Student: This site poses an awkward chemical problem. One face of the target is helical and shows aromatic and greasy side chains, but the loops and helix ends around it carry both acids and bases. An antibody has to bury the first without leaving the second unpaired. The target is a barstar family protein from Bacteroidaceae, and I have these two sequences.
Target: MKIIILNGKEQKTPTEVYNYIYEQLNDGYLLGKNAYALWDFLTTGVERPFKIKWINTEFFAQNNPQDFELLKELFNKLVNFDIEMKLDKKFEFSSNNISD
Starting antibody Fv, HC and then LC: VH: QVQLVQSGAEVKKPGSSVKVSCKASGGTSIFGISGWVRQAPGQGLEWVGSVILIFGLANYARKFQGRVTITADKSSNIAYMELTSLRFEDTAVYYCARRDYIPYGRNKIRAKFAFDVWGQGTTVTVSS VL: QSALTQPPSASGSPGQSVTISCTGTYNDDEGDDLVSWYQQHAGKVPKLMIFEDNERPSGVPDRFSGSKSGNTASLTVSGLQAEDEADYYCSSRDYIKFRTVFGGGTKLTVL

The two are predicted to dock like this:
Amino acid sequence: MKIIILNGKEQKTPTEVYNYIYEQLNDGYLLGKNAYALWDFLTTGVERPFKIKWINTEFFAQNNPQDFELLKELFNKLVNFDIEMKLDKKFEFSSNNISD
Amino acid sequence: QVQLVQSGAEVKKPGSSVKVSCKASGGTSIFGISGWVRQAPGQGLEWVGSVILIFGLANYARKFQGRVTITADKSSNIAYMELTSLRFEDTAVYYCARRDYIPYGRNKIRAKFAFDVWGQGTTVTVSS
Amino acid sequence: QSALTQPPSASGSPGQSVTISCTGTYNDDEGDDLVSWYQQHAGKVPKLMIFEDNERPSGVPDRFSGSKSGNTASLTVSGLQAEDEADYYCSSRDYIKFRTVFGGGTKLTVL
Repeated sequence: MKIIILNGKEQKTPTEVYNYIYEQLNDGYLLGKNAYALWDFLTTGVERPFKIKWINTEFFAQNNPQDFELLKELFNKLVNFDIEMKLDKKFEFSSNNISD
Repeated sequence: QVQLVQSGAEVKKPGSSVKVSCKASGGTSIFGISGWVRQAPGQGLEWVGSVILIFGLANYARKFQGRVTITADKSSNIAYMELTSLRFEDTAVYYCARRDYIPYGRNKIRAKFAFDVWGQGTTVTVSS
Repeated sequence: QSALTQPPSASGSPGQSVTISCTGTYNDDEGDDLVSWYQQHAGKVPKLMIFEDNERPSGVPDRFSGSKSGNTASLTVSGLQAEDEADYYCSSRDYIKFRTVFGGGTKLTVL
């Protein structure tokens, strides 16, 4: 299973998150640096199974609170999308907890 | 057979807003993308934007960025396009259209790149 | 990719073949994303004729065919019939921003 580790100490901006995911999953070719393009890529461009694990999220969320919530929502909705599509192998997502 | 039925014609003044609805009926899938395409009188087709139905996330043509909002209500199977700060050149027929995500093999998903189901169109006229 | 260029018009006699081109603005060897073609009769809604460069939806006659080479897609209508007189639009998606683009359209006249 391919596992992509997002690290809030390393990817500090939304653009850095998009670029890192694309570098890990798509031969370095740059796709759109927005959530719509990321959703389309992760749904149709990546064979299951694969996982995204997001660590040190507080360092990203601090400076990018709206993008953090958007990307968390995207990953959680993709988990549910694969379940509802009844795929044999699925996308998985985990992150460290950030207390409110 | 899926059908897309749009709200009725609108006449609007410059500077106002319009909100067009697009209801899917006849056996719909929640795994789809609702697109919006307009056609000014005597002109070609112009993509306005699209929304991922299950997510509610939209993508817009650069020309409309900041003036358009495309949304979806998953529970009612209705998508909406709202265009603000209307101008005379926004006079057009506004179509909603649809494409689906489908399973591809056991571990893949495809989206059709093409809009295969179209609504009847909604004429929006911007005049003084 | 921000624009798709089509000839403004094309024509042919019944029984002939006509090819309509659709060219991306930038010529890289990668080309644009997958191309679709739409037919629109005067006063009617658009109808999908070709998707994924060369696939036909159910109910579209096989005299409509699509191809793509480099940054140019082509729609060929063979055995031309009077009812084929319509506007034809190509469409693709900018794979960078995932935005949809339509060509300017081609008016096909059957002589």

Tutor: Take the replacements in order, each judged against the running best, which at first is the starting design. Everything we discuss, structures and outcomes alike, is a structural model's plausible but untested prediction, not a measurement. Binder residues carry HC or LC and are counted straight along each chain; bare names such as W39 belong to the target. At the start, CDR-H2 lies over the helices around Y36, W39 and F81, CDR-H3 runs along the loops near E47 and D88, and CDR-L3 sits by D40.

Student: The first variant is HC I102Y/I109A, both in CDR-H3. What do the old residues do?

Tutor: I102 only skims M85, while I109 nestles against F81, M85 and L87. The variant is inferior by the score, so the start remains the running best. A109 keeps F81 and M85 but loses L87, and K108 nearby lets go of E47. F31 gains W39 and N80, so contacts shift both ways and don't settle which replacement costs more.

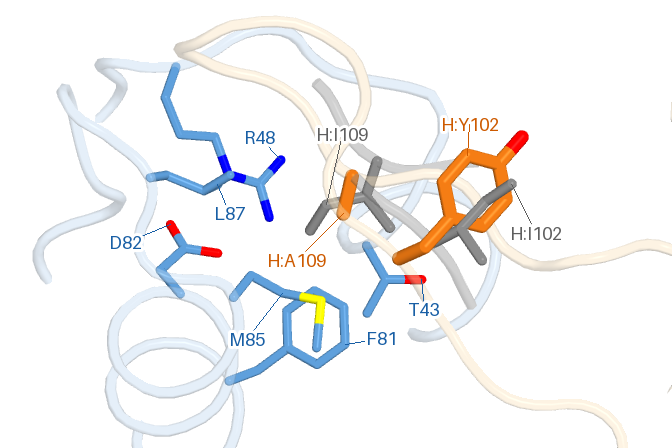
HC I109A and I102Y near F81, M85 and L87, with the old side chains in gray, the new ones in orange and the target's residues in blue. Here and below, any dashes link polar atoms that lie close in one sampled model; the text goes by what most predictions agree on, which may be fewer bonds.

Student: Next, HC F55V/A58F in CDR-H2 with LC I96L in CDR-L3?

Tutor: F55 is the broad aromatic of CDR-H2, lying among W39, L70, E73, L74 and K77. A58 and LC I96 make only glancing contact, with Y36 and with the L30 to G32 loop. This variant ranks far lower, and the start stays in place. V55 reaches only W39 and K77, and neither F58 nor L96 makes up for it. Valine is probably too small to fill that groove, though three replacements came together.

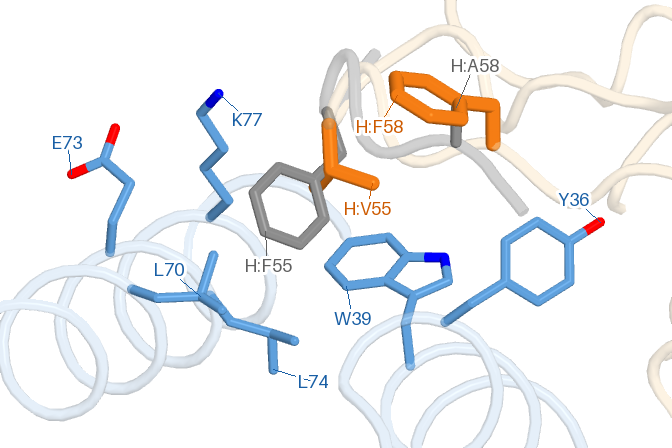
HC F55V and A58F beside Y36, W39, L70, E73, L74 and K77.

Student: What about HC Y101D with LC R93G?

Tutor: HC Y101, in CDR-H3, hydrogen-bonds to W39 and rests against T44 and F81. LC R93 forms a salt bridge with D40. Computed binding goes down sharply, and the start is kept. D101 merely grazes M85, and G93 touches nothing steadily. HC R99 picks up a salt bridge with D40, but that doesn't rescue the score. The likely loss is an aromatic, hydrogen-bonding side chain traded for a small charged one.

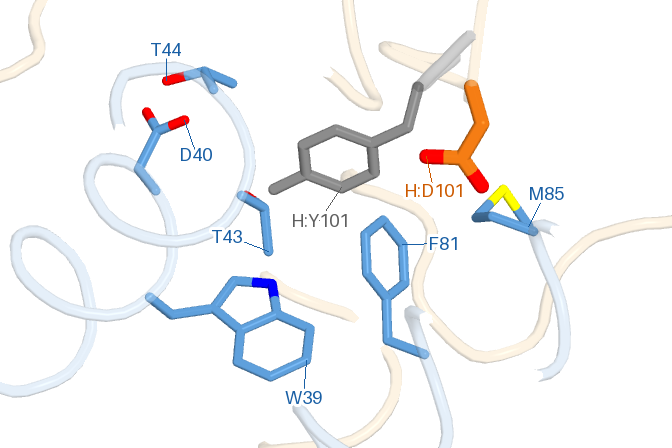
HC Y101D near W39, T44, F81 and M85.

Student: A greasier choice at the same place, then: HC Y101M/R106H?

Tutor: Y101 has the contacts just described. R106, further along CDR-H3, pairs backbone to backbone with D88 and lies against it. The variant scores below the start, which holds its place. M101 still covers T44 and F81 and adds T43, but the hydrogen bond to W39 is gone. H106 keeps the backbone pairing and adds a hydrogen bond to D88. The missing bond to W39 is the likelier cost, since methionine is a poor hydrogen-bonding partner.

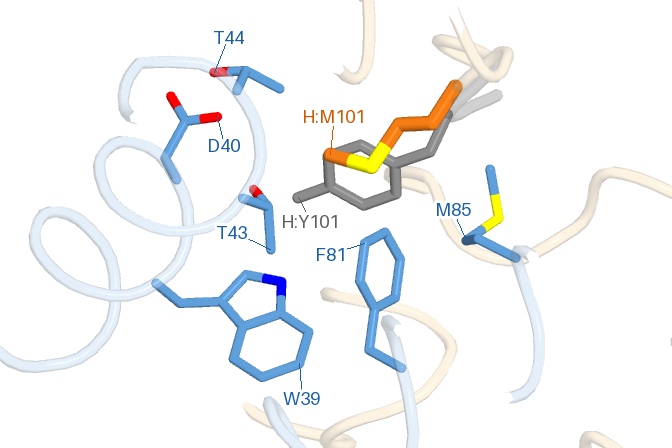
HC Y101M near W39, T43, T44 and F81.

Student: Now HC L57F in CDR-H2, with LC Y95T/I96P in CDR-L3.

Tutor: HC L57 sits on A35 and Y36, and the two light-chain residues lightly brush the loop around L31. By the score this one is inferior to the start, so nothing changes. F57 holds A35 but swaps Y36 for L70. Around it, HC I54 loses W39 and LC F98 loses Y36. The bulkier ring may be disturbing its neighbours, though the light-chain replacements could share the blame.

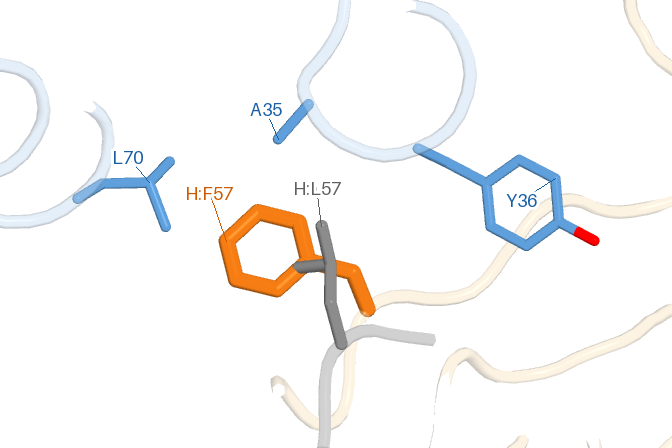
HC L57F near A35, Y36 and L70.

Student: And HC F55L/L57K, both in CDR-H2?

Tutor: F55 fills the groove between W39 and K77, and L57 covers A35 and Y36. The variant scores far below the start, which remains the running best. L55 keeps W39, L74 and K77 but gives up L70 and E73, while K57 leaves A35 and Y36 for L70. A charged lysine is a poor match for a greasy patch, and leucine covers less than phenylalanine; the pair can't be separated.

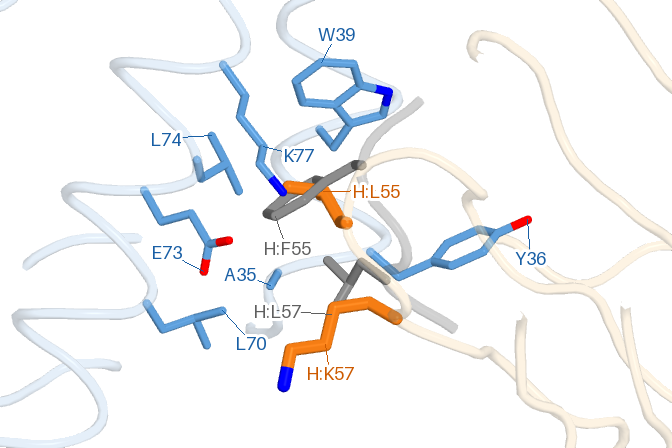
HC F55L and L57K near A35, Y36, W39, L70, E73, L74 and K77.

Student: HC I33F in CDR-H1 with LC Y95D?

Tutor: I33 just reaches Y36, and LC Y95 grazes L31 and G32. The predicted ranking falls a long way, so the start stands. Yet F33 now makes firm contact with Y36, and D95 still skims L31, along with Y29. The contacts don't explain so large a drop.

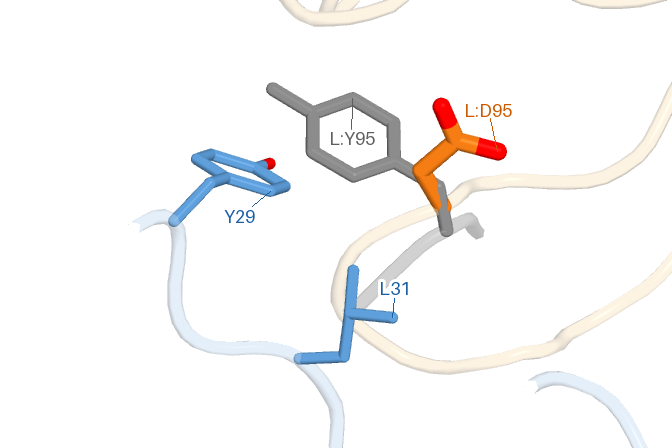
LC Y95D near Y29 and L31.

Student: The same HC I33F, this time with LC R93E?

Tutor: I33 again starts at the edge of Y36, and LC R93 is salt-bridged to D40. Computed binding drops heavily, and the start is retained. Neither F33 nor E93 finds a steady partner, and LC F98 loses A37 and D40. Placing an acid near the acidic D40 probably invites repulsion, though I33F may contribute.

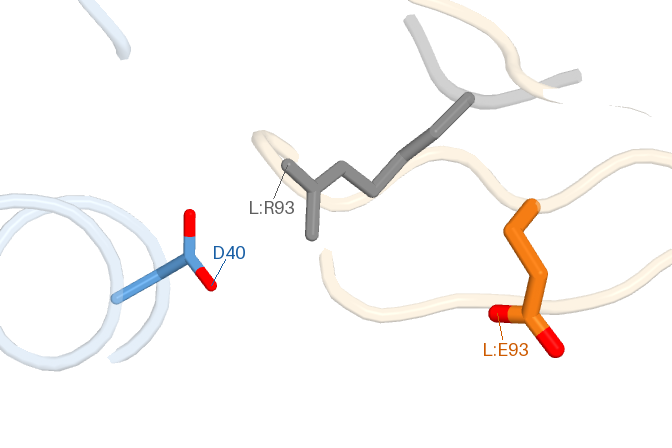
LC R93E beside D40.

Student: HC I102Y/R106P, both in CDR-H3?

Tutor: I102 skims M85, and R106 holds D88 through its backbone as well as by contact. This variant is superior by the score and becomes the running best, so Y102 and P106 are carried forward. Y102 still only skims M85, and P106 keeps everything R106 had with D88. HC R99 gains a salt bridge with D40. That bridge may help, but it also appears in variants that score lower, so the gain has no clear single source.

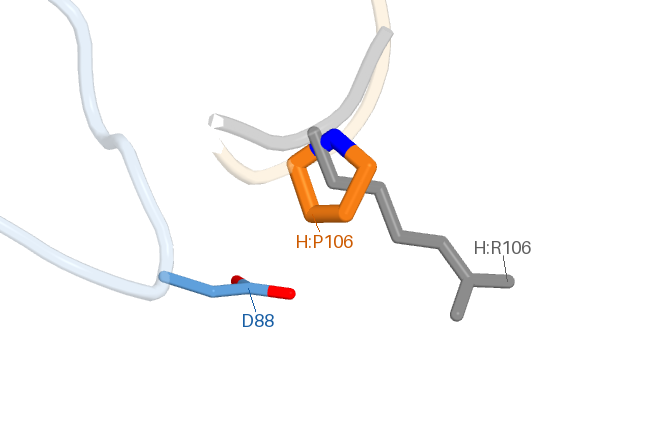
HC R106P beside D88.

Student: On that background, HC F31L in CDR-H1 with K108R in CDR-H3?

Tutor: F31 rests on F81, E84 and M85, and K108 lies along E47. The variant ranks higher than the running best and replaces it, carrying L31 and R108 along. L31 keeps all three of its neighbours, and R108 adds a salt bridge to its contact with E47. Pairing opposite charges there is the plausible benefit, though F31L isn't tested apart.

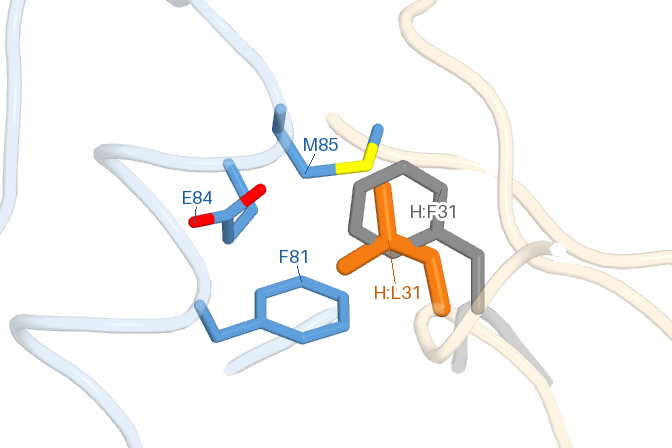
HC F31L near F81, E84 and M85.

Student: Then HC P103R/I109A with LC F98Q?

Tutor: P103 leans on M85; I109 covers T43, F81, M85 and L87; LC F98 sits over Y36, A37 and D40. Computed binding goes up, and all three replacements join the running best. R103 keeps M85 and forms a salt bridge with D88. A109 gives up T43 and L87, but its backbone now pairs with that of G45. Q98 keeps all three contacts. The new charge pair with D88 is a reasonable explanation, not an isolated one.

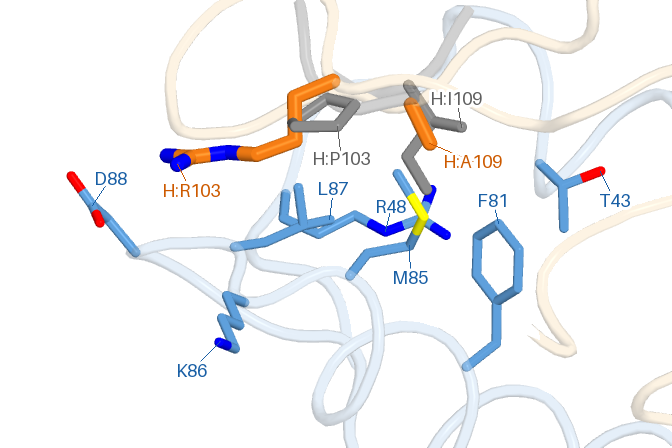
HC I109A and P103R near F81, M85, L87 and D88.

Student: HC I33G/L57V/A111T, spread over the three heavy-chain loops?

Tutor: I33 grazes Y36, L57 covers A35 and Y36, and A111 brushes T43 and T44. The variant falls far below the running best, which doesn't change. G33 touches nothing steadily, V57 keeps only Y36, and T111 just meets T44. HC F55 gains A35 and HC F113 gains D40 and T44, to no avail. Trimming greasy side chains beside Y36 is the likely problem, with the shares unknown.

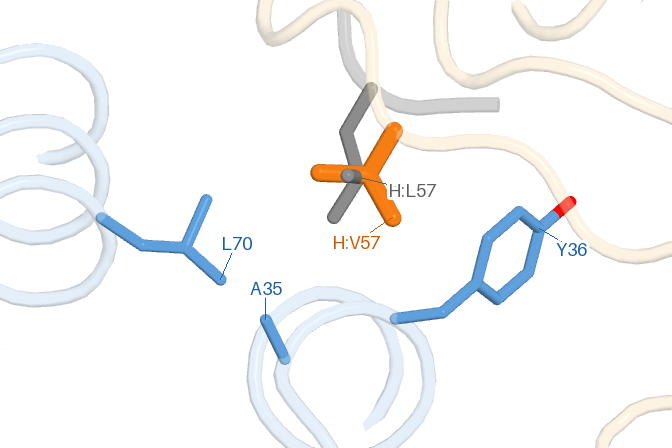
HC L57V near A35, Y36 and L70.

Student: HC F55L/R103Y/P106G?

Tutor: F55 spans W39 to K77, R103 pairs with D88 and touches M85, and P106 holds D88 through its backbone. By the score the variant is inferior, so the running best survives. L55 loses L70. Y103 hydrogen-bonds to D88 and reaches K86 and L87, but G106 has no steady contact left. Losing the backbone hold on D88 probably outweighs what Y103 gains, though L55 may add to the cost.

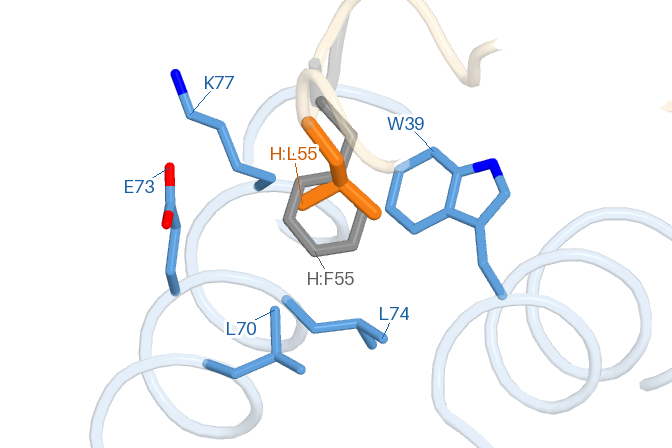
HC F55L near W39, L70, E73, L74 and K77.

Student: HC I52T/Y101F/P106R?

Tutor: I52, in CDR-H2, rests on Y36 and W39. Y101 hydrogen-bonds to W39 and touches F81 and M85, while P106 keeps its backbone pairing with D88. The variant ranks far lower, and the running best is kept. T52 loses W39. F101 keeps F81 and M85 and adds T43, but can't make the hydrogen bond. R106 even gains a salt bridge with D88. The likely cost is weaker engagement of W39, from two positions at once.

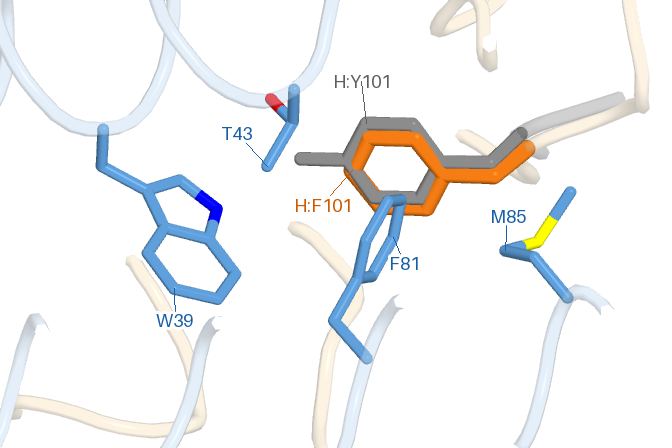
HC Y101F near W39, T43, F81 and M85.

Student: HC R103G/A111Q, both in CDR-H3?

Tutor: R103 touches M85 and pairs with D88; A111 brushes T43 and T44. Computed binding falls steeply, and the running best stays. G103 only grazes M85, while Q111 gains a hydrogen bond to D40. Glycine has no side chain to answer the charge on D88, which is probably what hurts, though A111Q can't be cleared.

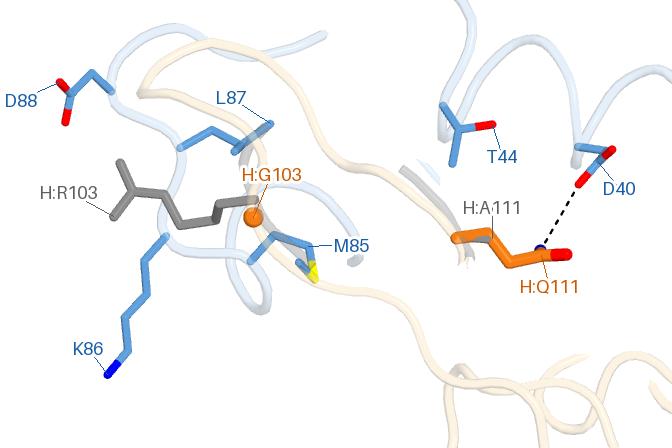
HC R103G and A111Q near D40, T44, M85 and D88.

Student: Three neighbours in CDR-H3: HC P106Y/N107Y/R108N?

Tutor: P106 pairs with D88 through its backbone. N107 does the same with R48, and its side chain hydrogen-bonds to the backbone of K89. R108 is salt-bridged to E47. The variant scores far below the running best, which is untouched. Y106 only skims L87 and K89, Y107 moves onto E47, and N108 has no steady contact. Two large rings and a lost charge likely unseat this stretch of the loop.

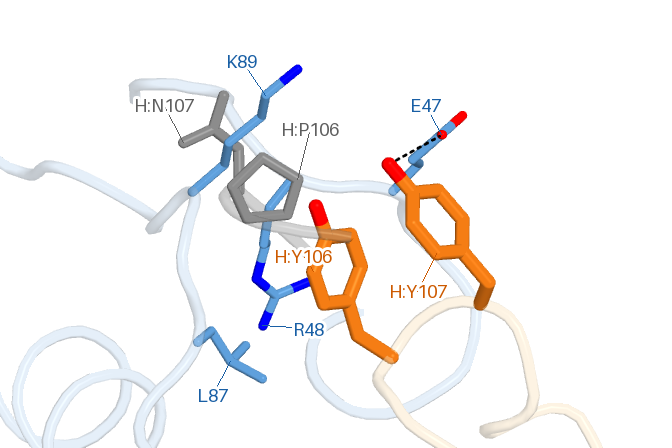
HC N107Y and P106Y near E47, R48, L87 and K89, with the old binder laid onto the new pose.

Student: HC S34V/G105S with LC L34D?

Tutor: None of these three, in CDR-H1, CDR-H3 and CDR-L1, has a steady target contact. The variant is level with the running best, so the replacements aren't adopted. S105 just reaches L87, and the other two still touch nothing. HC N107 gains E47, and HC R108 a hydrogen bond to the backbone of T44. Changes away from the contact surface plausibly matter little.

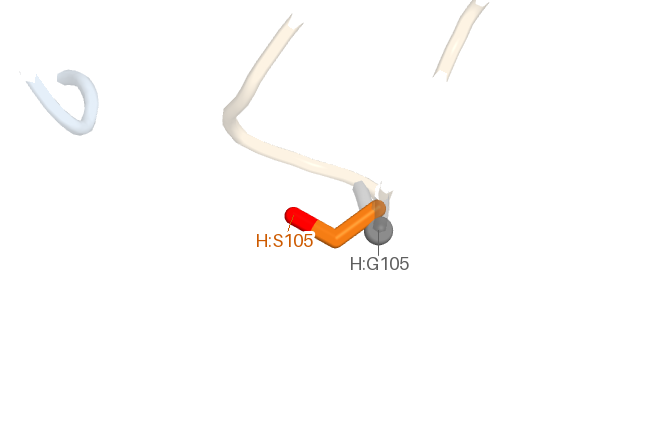
HC G105S, with no target residue close enough to be drawn.

Student: HC A58P with LC R93Y?

Tutor: A58 grazes Y36, and in the running best LC R93 only skims D40, without the salt bridge of the start. The variant ranks lower, and the running best holds. Y93 gains a hydrogen bond to D40 and P58 still grazes Y36, but HC F55 loses W39 and K77 and HC I54 loses E84. Proline's rigidity may disturb CDR-H2, though that is only an inference.

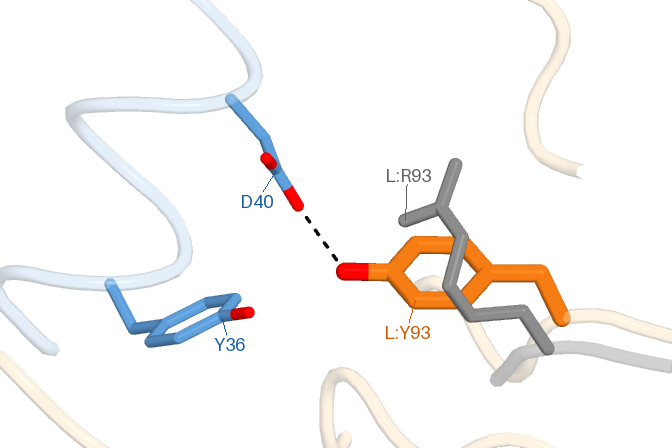
LC R93Y near Y36 and D40.

Student: So which design comes out on top?

Tutor: The one set by HC P103R/I109A with LC F98Q, on top of HC I102Y/R106P and HC F31L/K108R. It is far superior to the start by the score, with a confidently predicted interface.
Final design, HC and then LC: VH: QVQLVQSGAEVKKPGSSVKVSCKASGGTSILGISGWVRQAPGQGLEWVGSVILIFGLANYARKFQGRVTITADKSSNIAYMELTSLRFEDTAVYYCARRDYYRYGPNRARAKFAFDVWGQGTTVTVSS VL: QSALTQPPSASGSPGQSVTISCTGTYNDDEGDDLVSWYQQHAGKVPKLMIFEDNERPSGVPDRFSGSKSGNTASLTVSGLQAEDEADYYCSSRDYIKQRTVFGGGTKLTVL

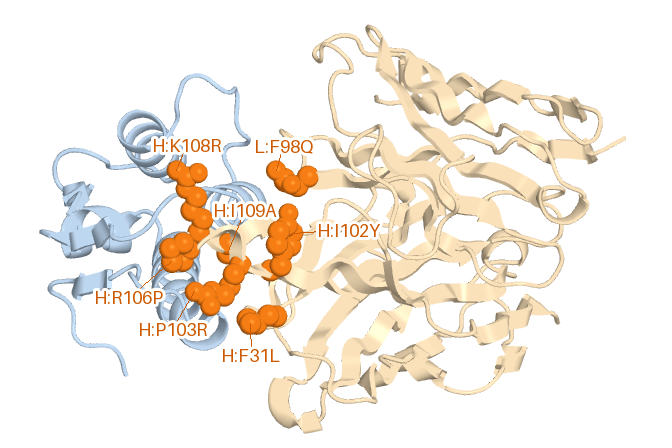
The whole final complex, with the target in pale blue, the binder in pale orange and the side chains that differ from the start as orange spheres.

Student: What, then, does this target want from a binder?

Tutor: The predictions favor a greasy CDR-H2 over the helices. At HC 55 they favor phenylalanine, since valine and leucine both come with lower scores. At HC 57 they favor leucine over phenylalanine, lysine or valine, and at HC 52 isoleucine over the one alternative tried, threonine. HC 101 suits tyrosine, which is aromatic and hydrogen-bonds to W39; aspartate, methionine and phenylalanine all lose that bond and rank lower.

Around the rim, charge matters. The best design has arginine at HC 103 facing D88 and at HC 108 facing E47, and variants that remove either one score lower. At HC 106 proline keeps the backbone pairing with D88, while glycine and tyrosine lose it. HC 107 does well as asparagine, tied to R48 and K89. HC 31 and HC 109 tolerate smaller leucine and alanine, and LC 98 accepts glutamine.

What to avoid is an acid near D40, trimming the CDR-H2 side chains, and bulky rings at HC 106 and 107. Nearly all of this comes from replacements made together, so each lesson is a lead to test singly, not a settled rule.